The starting design is a nanobody (VHH) set against the strands and loops of a DUF559 domain-containing protein from Alphaproteobacteria. All structures and binding effects here are computed predictions, not measurements.

Target: MRSGQTMAEAALWNLLRGRRLDGLKFRRQTPIGNYIADFVCLWPRLVIEADGGSHQNPEYDARRDAWFEAQGFKVLRFDNETCIHNPAFVRETIRKALR

Starting nanobody: QVQLQESGGGLVQAGGSLRLSCAASGSISSIDVMGWYRQAPGKQRELLASINNDGDTLYADSVKDRFTISRDNAKNTVYLQINSLKPEDTAVYYCNSGVLDDEGTLDIYWGQGTQVTVSS

In silico complex, binder last:
């Protein structure tokens, strides 16, 4: 059964796969340390997460983001509706983060 | 499983240059990207430059006119040439590598750092 979170992840992957966004190589569901990144680019260092708007443990999320940032990653989160319905906003937000 | 050793730091007068080196050892055949970061006291670590296995490079805007990253594959060593140094460049400079292992895990390795101090 396909959830809104799963649809958002599929929409993000469709945008990111195959170096479609400015030649950047993304990998999905990549273990890094004690965490798994939804999408990661190693060069430049960027983590992208589909966020269903459910913040069930905000302290965990803050600790996780701080850990990724300590490893040199920028972390971007997009809610499900944005991932599915506004890929132009996603592309521009990623480009701004890398400038 | 990857060890990184930085060298080439030191004290230099403003306007001077240094060449930093980062030698990689251990399980080096799986390294995908190497890069240079720096951290000044009280500030966040910042990316300066990186280089991938194909030799493509990326630079932070703040340093792209003064810094050059290069790689010697035979020595498994990455260099950062840092020119026209300013007191604001005073920081610890860190080498970093990213490795995708056989299980699909991304491992990140840091060197111990080399101090660069720029006097006015």
């Amino acid at each position: 059964m396909r959830s809104g979170q799963t649809m958002a992840e599929a929409a993000l992957w469709n945008l990111l796969r195959g170096r479609r966004l400015d030649g950047l190589k993304f990998r999905r569901q990549t273990p890094i340390g004690n965490y798994i990144a939804d999408f990661v680019c190693l060069w430049p260092r960027l983590v992208i997460e589909a966020d269903g708007g459910s913040h069930q443990n905000p302290e965990y999320d803050a600790r996780r983001d701080a850990w990724f940032e300590a490893q040199g990653f920028k972390v971007l989160r997009f809610d499900n509706e944005t991932c599915i319905h506004n890929p132009a906003f996603v592309r521009e937000t990623i480009r701004k983060a890398l400038r | 499983q990857v060890q990184l050793q930085e060298s080439g730091g030191g004290l230099v007068q403003a306007g001077g240059s240094l060449r930093l080196s980062c030698a990689a050892s251990g399980s080096i055949s799986s390294i995908d990207v190497m890069g240079w970061y720096r951290q000044a006291p009280g500030k966040q670590r910042e990316l300066l430059a990186s280089i991938n296995n194909d030799g493509d490079t990326l630079y932070a805007d703040s340093v792209k006119d003064r810094f050059t990253i290069s790689r010697d594959n035979a020595k498994n060593t990455v260099y950062l040439q840092i020119n026209s140094l300013k007191p604001e460049d005073t920081a610890v400079y860190y080498c970093n590598s990213g490795v995708l292992d056989d299980e699909g895990t991304l491992d990140i390795y840091w060197g111990q750092g080399t101090q660069v101090t720029v006097s006015s």

Residues are numbered sequentially along each chain, not by an antibody scheme. The nanobody's V33, S50, D56 and L58 gather around target W43. In CDR3, N96 hydrogen-bonds to target R45, L100 rests against target R27, and T105 and L106 run alongside target P31. Framework residues Y37 and W110 meet target G72 and Q71, respectively. Each mutant is built on the current lead, initially this design.

## Mutant 1: L58->E/N96->Y

For the L58->E/N96->Y mutant, predicted binding deteriorates sharply. In the current lead, L58 lies against target W43 and P44, while N96 hydrogen-bonds to target R45. The mutant cannot be placed reliably, so its contacts are unknown. Either a charge on a hydrophobic patch or a bulky ring at 96 could be responsible, and both swaps are dropped.

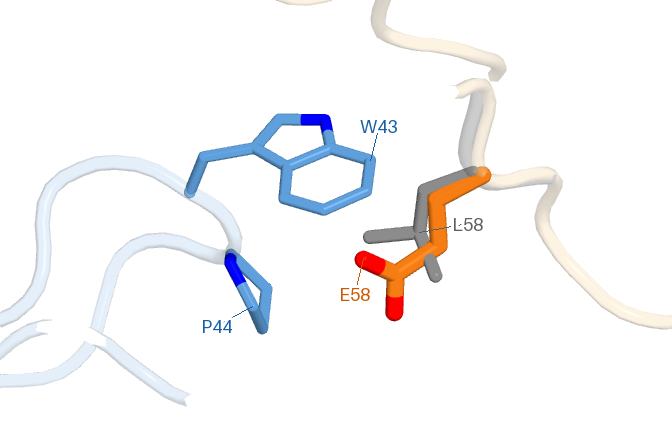
L58->E, laid onto the earlier pose beside target W43 and P44, with the old side chain gray, the new one orange and target residues blue. Dashes in these pictures mark polar contacts in a single prediction; some don't hold up in repeat predictions, and the text doesn't count them.

## Mutant 2: N96->E

If N96->E goes ahead, the current lead is expected to remain by far the better binder. Glutamate beside target R45 looks like a potential salt bridge, yet no dependable pose emerges. The original hydrogen bond may need asparagine's shorter, neutral side chain.

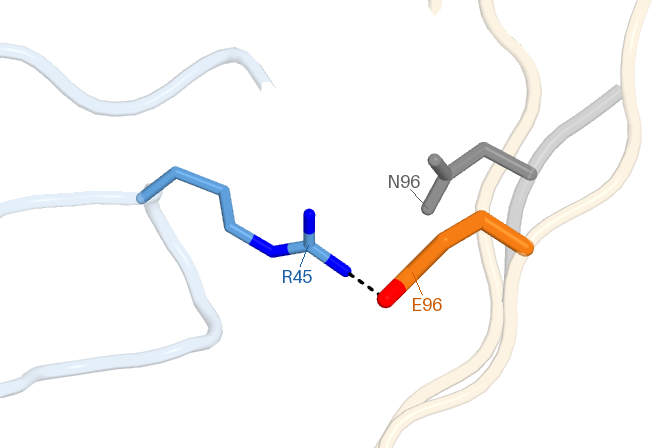
N96->E beside target R45.

## Mutant 3: V33->L/G104->D

With V33->L/G104->D, the nanobody is expected to bind much less tightly, and the pair is discarded. V33 sits against target L42 and W43, while G104 only grazes target T30 and P31. The mutant's placement is uncertain. Leucine might crowd the site, or aspartate might disturb a CDR3 turn that suits glycine.

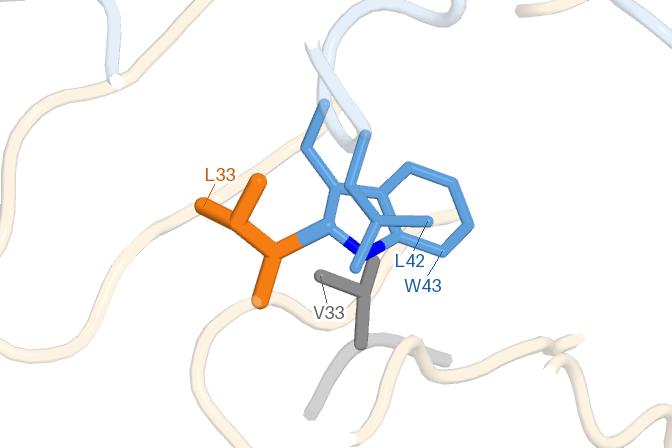
V33->L with target L42 and W43.

## Mutant 4: T105->R

Versus the current lead, T105->R is predicted to bind better. Arginine keeps threonine's contact with target P31 and adds a hydrogen bond to the backbone of target G33. Its long reach and hydrogen-donating tip plausibly explain the gain. This mutant becomes the current lead.

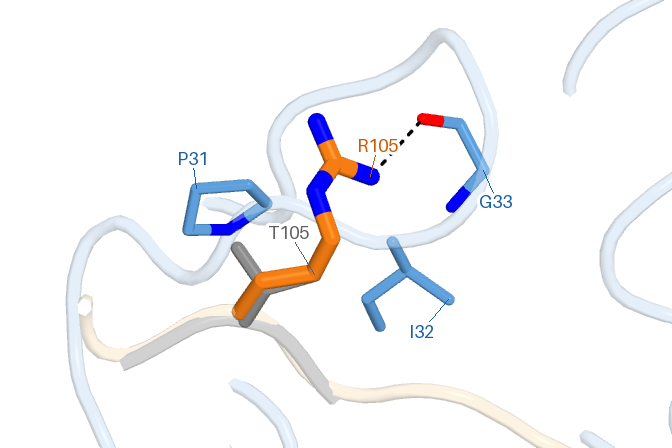
T105->R alongside target P31, I32 and G33.

## Mutant 5: G98->E/L100->Q

Once G98->E/L100->Q is made, the modelled interaction is badly undermined, so neither swap is kept. G98 lies just within reach of target L42 and R45, and L100 leans on target R27. No trustworthy pose shows what replaces these contacts. Burying a charge beside target L42 may be costly, as may losing the nonpolar side chain at 100.

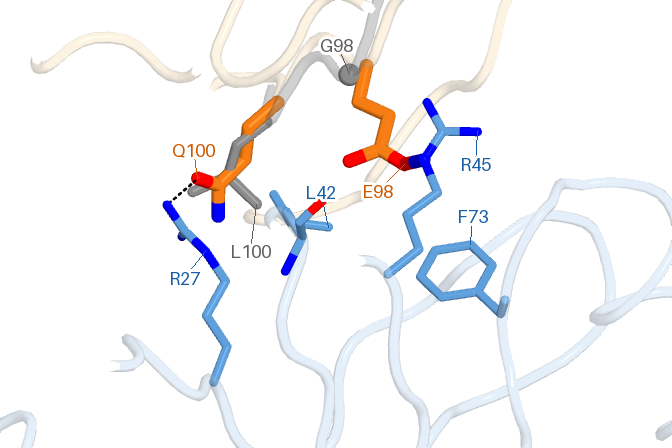
G98->E/L100->Q among target R27, L42, R45 and F73.

## Mutant 6: V33->A/L58->T

For V33->A/L58->T, predicted binding persists about unchanged. Alanine still touches target W43 but loses L42, and threonine gives up leucine's hold on target W43 and P44. The nanobody's D56 also leaves W43, while its L47 picks up P44, perhaps in compensation. Smaller residues seem tolerated here, but the current lead stays.

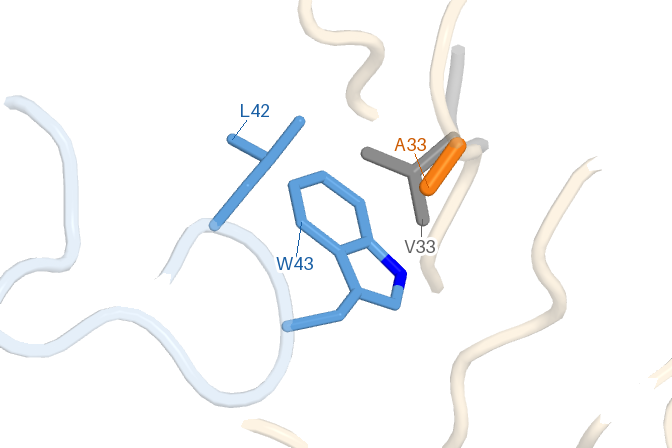
V33->A with target L42 and W43.

## Mutant 7: I51->V/G98->L

If I51->V/G98->L goes ahead, the current lead is predicted to be outperformed by a wide margin. Position 51 only brushes target W43 before and after, whereas L98 now presses against target L42 and R45, which glycine hardly reached. The nanobody's D32 and N52 gain contact with target L42 and W43, respectively, and its I108 shifts from target R45 and F73 to I32.

Leucine probably fills a gap between L42 and the nonpolar stem of R45, although neither swap is tested alone. Both are carried forward.

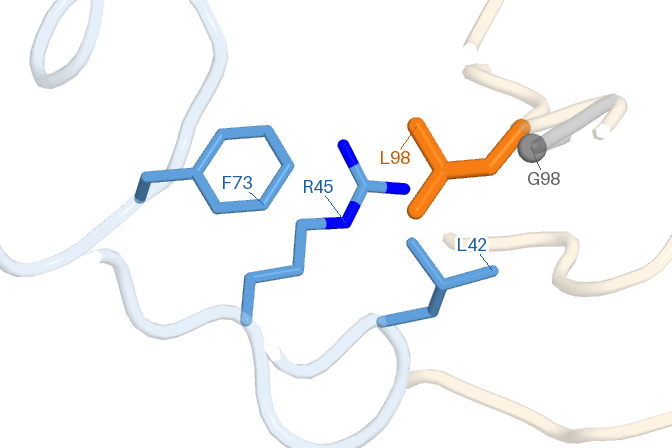
G98->L among target L42, R45 and F73.

## Mutant 8: L58->F

With L58->F, the nanobody is expected to bind less tightly. Leucine touches both W43 and P44 on the target, but phenylalanine merely skims W43. The rigid ring seems to fit poorly despite being hydrophobic, so L58 stays.

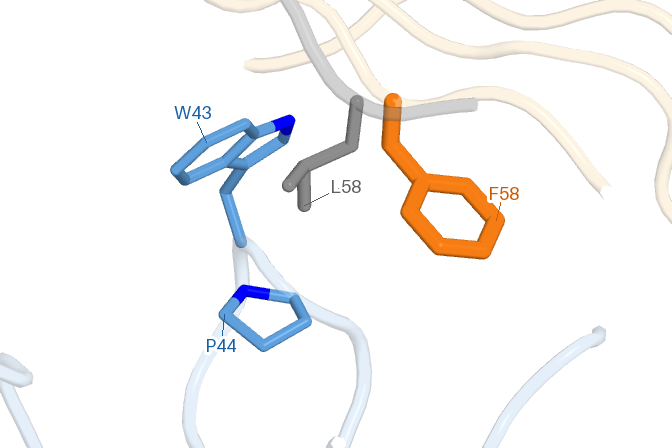
L58->F beside target W43 and P44.

## Mutant 9: L106->A/D107->N

Versus the current lead, L106->A/D107->N binds better in the prediction. Alanine preserves the backbone-to-backbone hydrogen bond with target P31 and still touches target I32 and L42. Position 107 makes no lasting target contact in either form. The nanobody's L100 gains target L42 as its D32 loses it, and I108 moves from target I32 to F73.

The local contacts do not explain the gain, which might come from CDR3 settling differently or from removing a negative charge. Both swaps join the current lead.

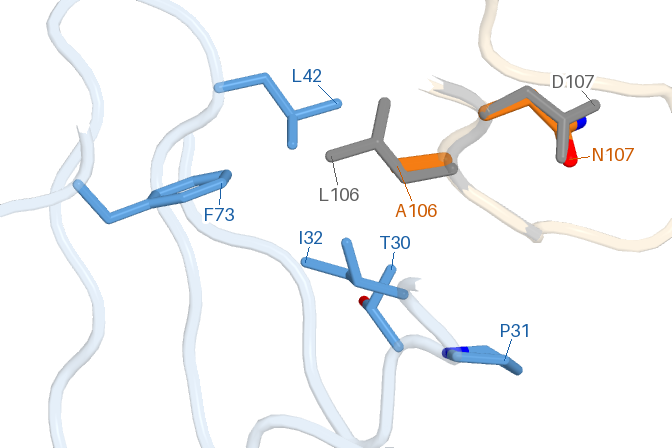
L106->A/D107->N with target T30, P31, I32, L42 and F73.

## Mutant 10: S50->N/R105->K

Once S50->N/R105->K is made, the computed interaction is weakened. Asparagine touches target W43 without serine's hydrogen bond, and the nanobody's D56 loses its contact there. Lysine stays against target P31 but drops the bond to the G33 backbone. Either lost bond could matter, however conservative the swaps look, and the pair is set aside.

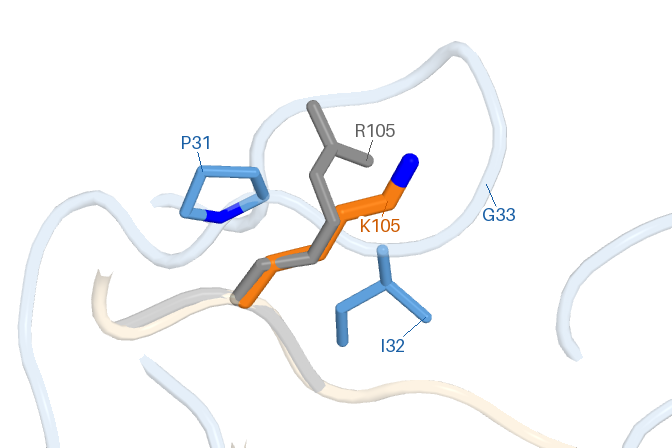
R105->K alongside target P31, I32 and G33.

## Mutant 11: I108->Q

For the I108->Q mutant, predicted binding falls steeply. In the current lead, I108 nestles against target Q71 and F73, but with glutamine there is no reliable pose. A flexible, polar side chain is probably a poor substitute beside that aromatic ring, and I108 is retained.

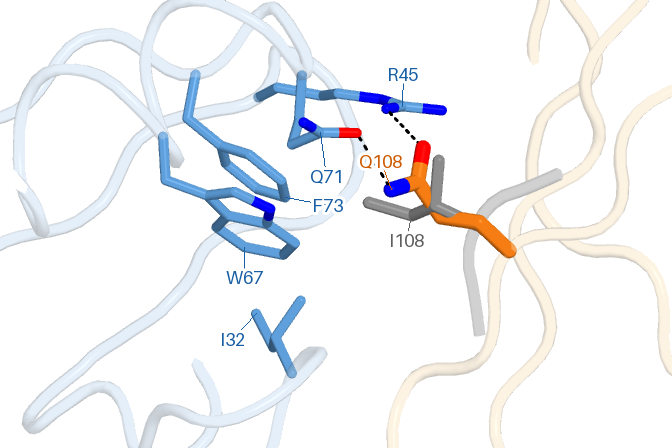
I108->Q among target I32, R45, W67, Q71 and F73.

## Mutant 12: S50->Q

If S50->Q goes ahead, the current lead is predicted to remain much the stronger binder. Like asparagine earlier, glutamine touches target W43 but loses the hydrogen bond. This time the swap stands alone, suggesting that the site needs a small hydroxyl at close range.

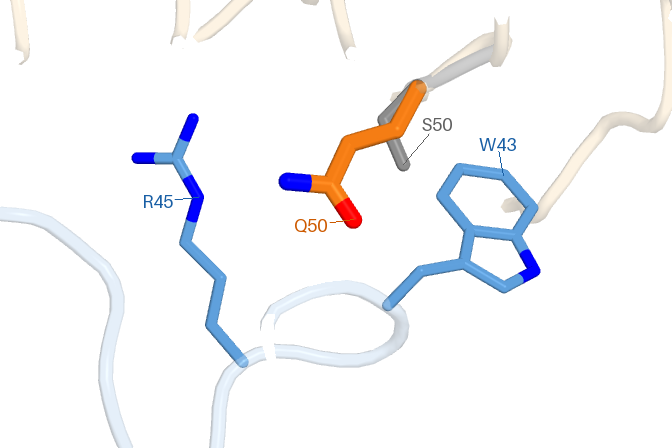
S50->Q with target W43 and R45.

## Mutant 13: L58->W/L100->T

With L58->W/L100->T, far looser binding is expected, and neither swap is adopted. Tryptophan touches target W43 but loses P44. Threonine scarcely reaches target R27 and L42, both of which L100 contacts. Excess bulk at 58 and too little reach at 100 may both contribute.

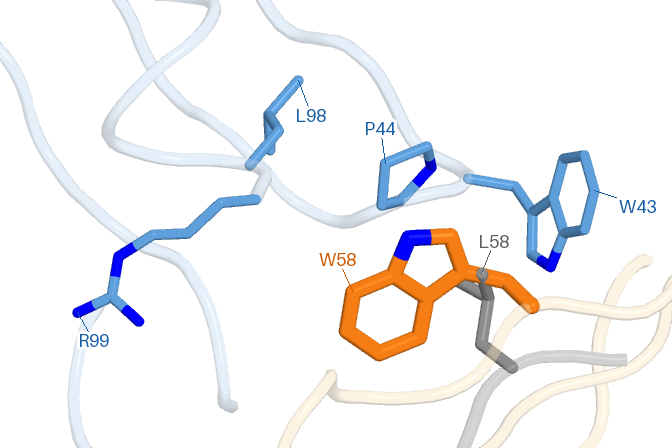
L58->W with the target's W43, P44, L98 and R99.

## Mutant 14: N52->E/L100->V

Versus the current lead, N52->E/L100->V is predicted to bind far worse and is discarded. Glutamate retains little of asparagine's contact with target W43, and valine only grazes target R27 and L42. Valine is nonpolar but shorter than leucine, so length may matter at 100, though the new charge at 52 could also explain the loss.

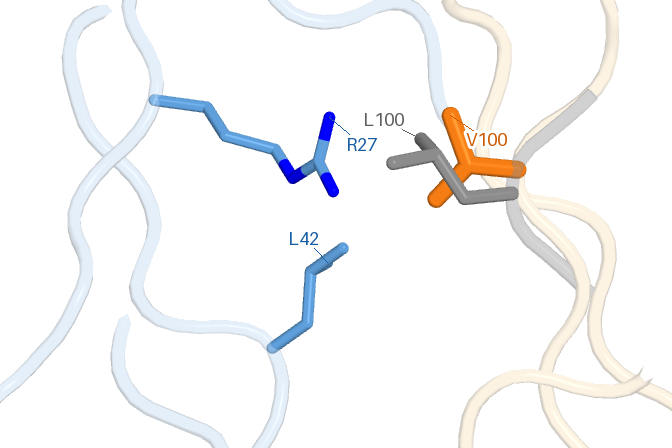
L100->V beside target R27 and L42.

## Mutant 15: L100->Q

Once L100->Q is made on its own, the modelled interaction is undermined, so L100 stays. Glutamine keeps contact with target R27 and even adds a hydrogen bond to it, but loses target L42. The new bond apparently does not repay the lost hydrophobic packing.

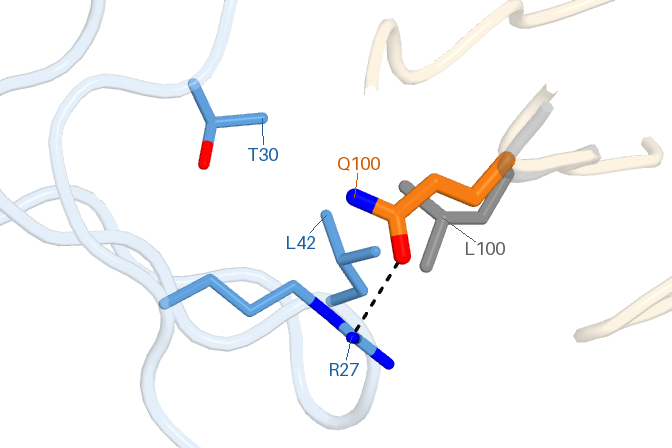
L100->Q with target R27, T30 and L42.

## Mutant 16: N96->P/G104->R

For N96->P/G104->R, predicted binding deteriorates greatly, and the current lead stands. No convincing pose is found. Proline cannot reproduce the side-chain hydrogen bond from N96 to target R45 and may distort the backbone. Arginine may also strain the loop where G104 skirts target T30 and P31.

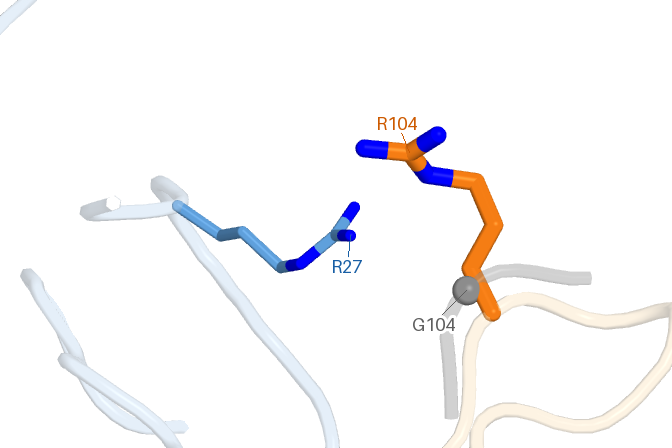
G104->R with target R27.

## The final design

The best design overall is mutant 9, which carries I51->V/G98->L/T105->R/L106->A/D107->N. It is predicted to bind far better than the start, with a confidently modelled interface.

Final nanobody: QVQLQESGGGLVQAGGSLRLSCAASGSISSIDVMGWYRQAPGKQRELLASVNNDGDTLYADSVKDRFTISRDNAKNTVYLQINSLKPEDTAVYYCNSLVLDDEGRANIYWGQGTQVTVSS

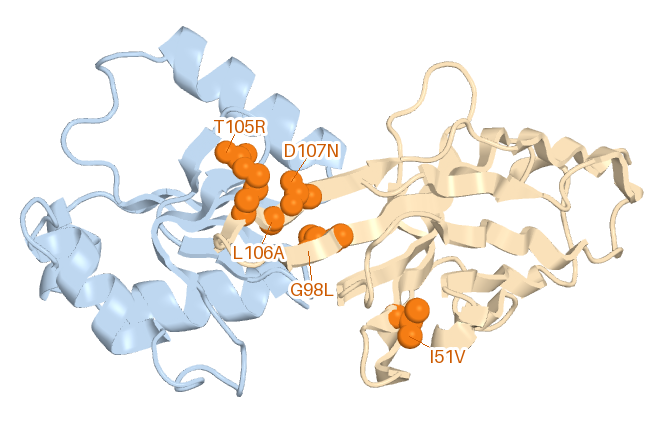
The whole final complex, with the target pale blue, the nanobody pale orange and side chains that differ from the start as orange spheres.

## What this target wants

The predictions favor nonpolar CDR3 side chains over the target's L42 and F73 region: leucine at 98, leucine at 100 and isoleucine at 108. The case for L98 rests on a paired swap and its new contacts. Alanine suffices at 106, at least alongside N107, since the hydrogen bond there comes from the backbone.

Around this packing, they favor well-placed hydrogen bonds from S50 to target W43, N96 to target R45 and R105 to the target's G33 backbone. Framework Y37 and W110 also bond to target R45 and Q71, respectively, though neither is varied.

They disfavor larger amides at 50, aromatic rings at 58, glutamate at 96 and glutamine at 100 or 108. Paired swaps also caution against other replacements of N96, shorter residues at 100, glutamate at 52 or 98, leucine at 33 and charged residues in place of G104.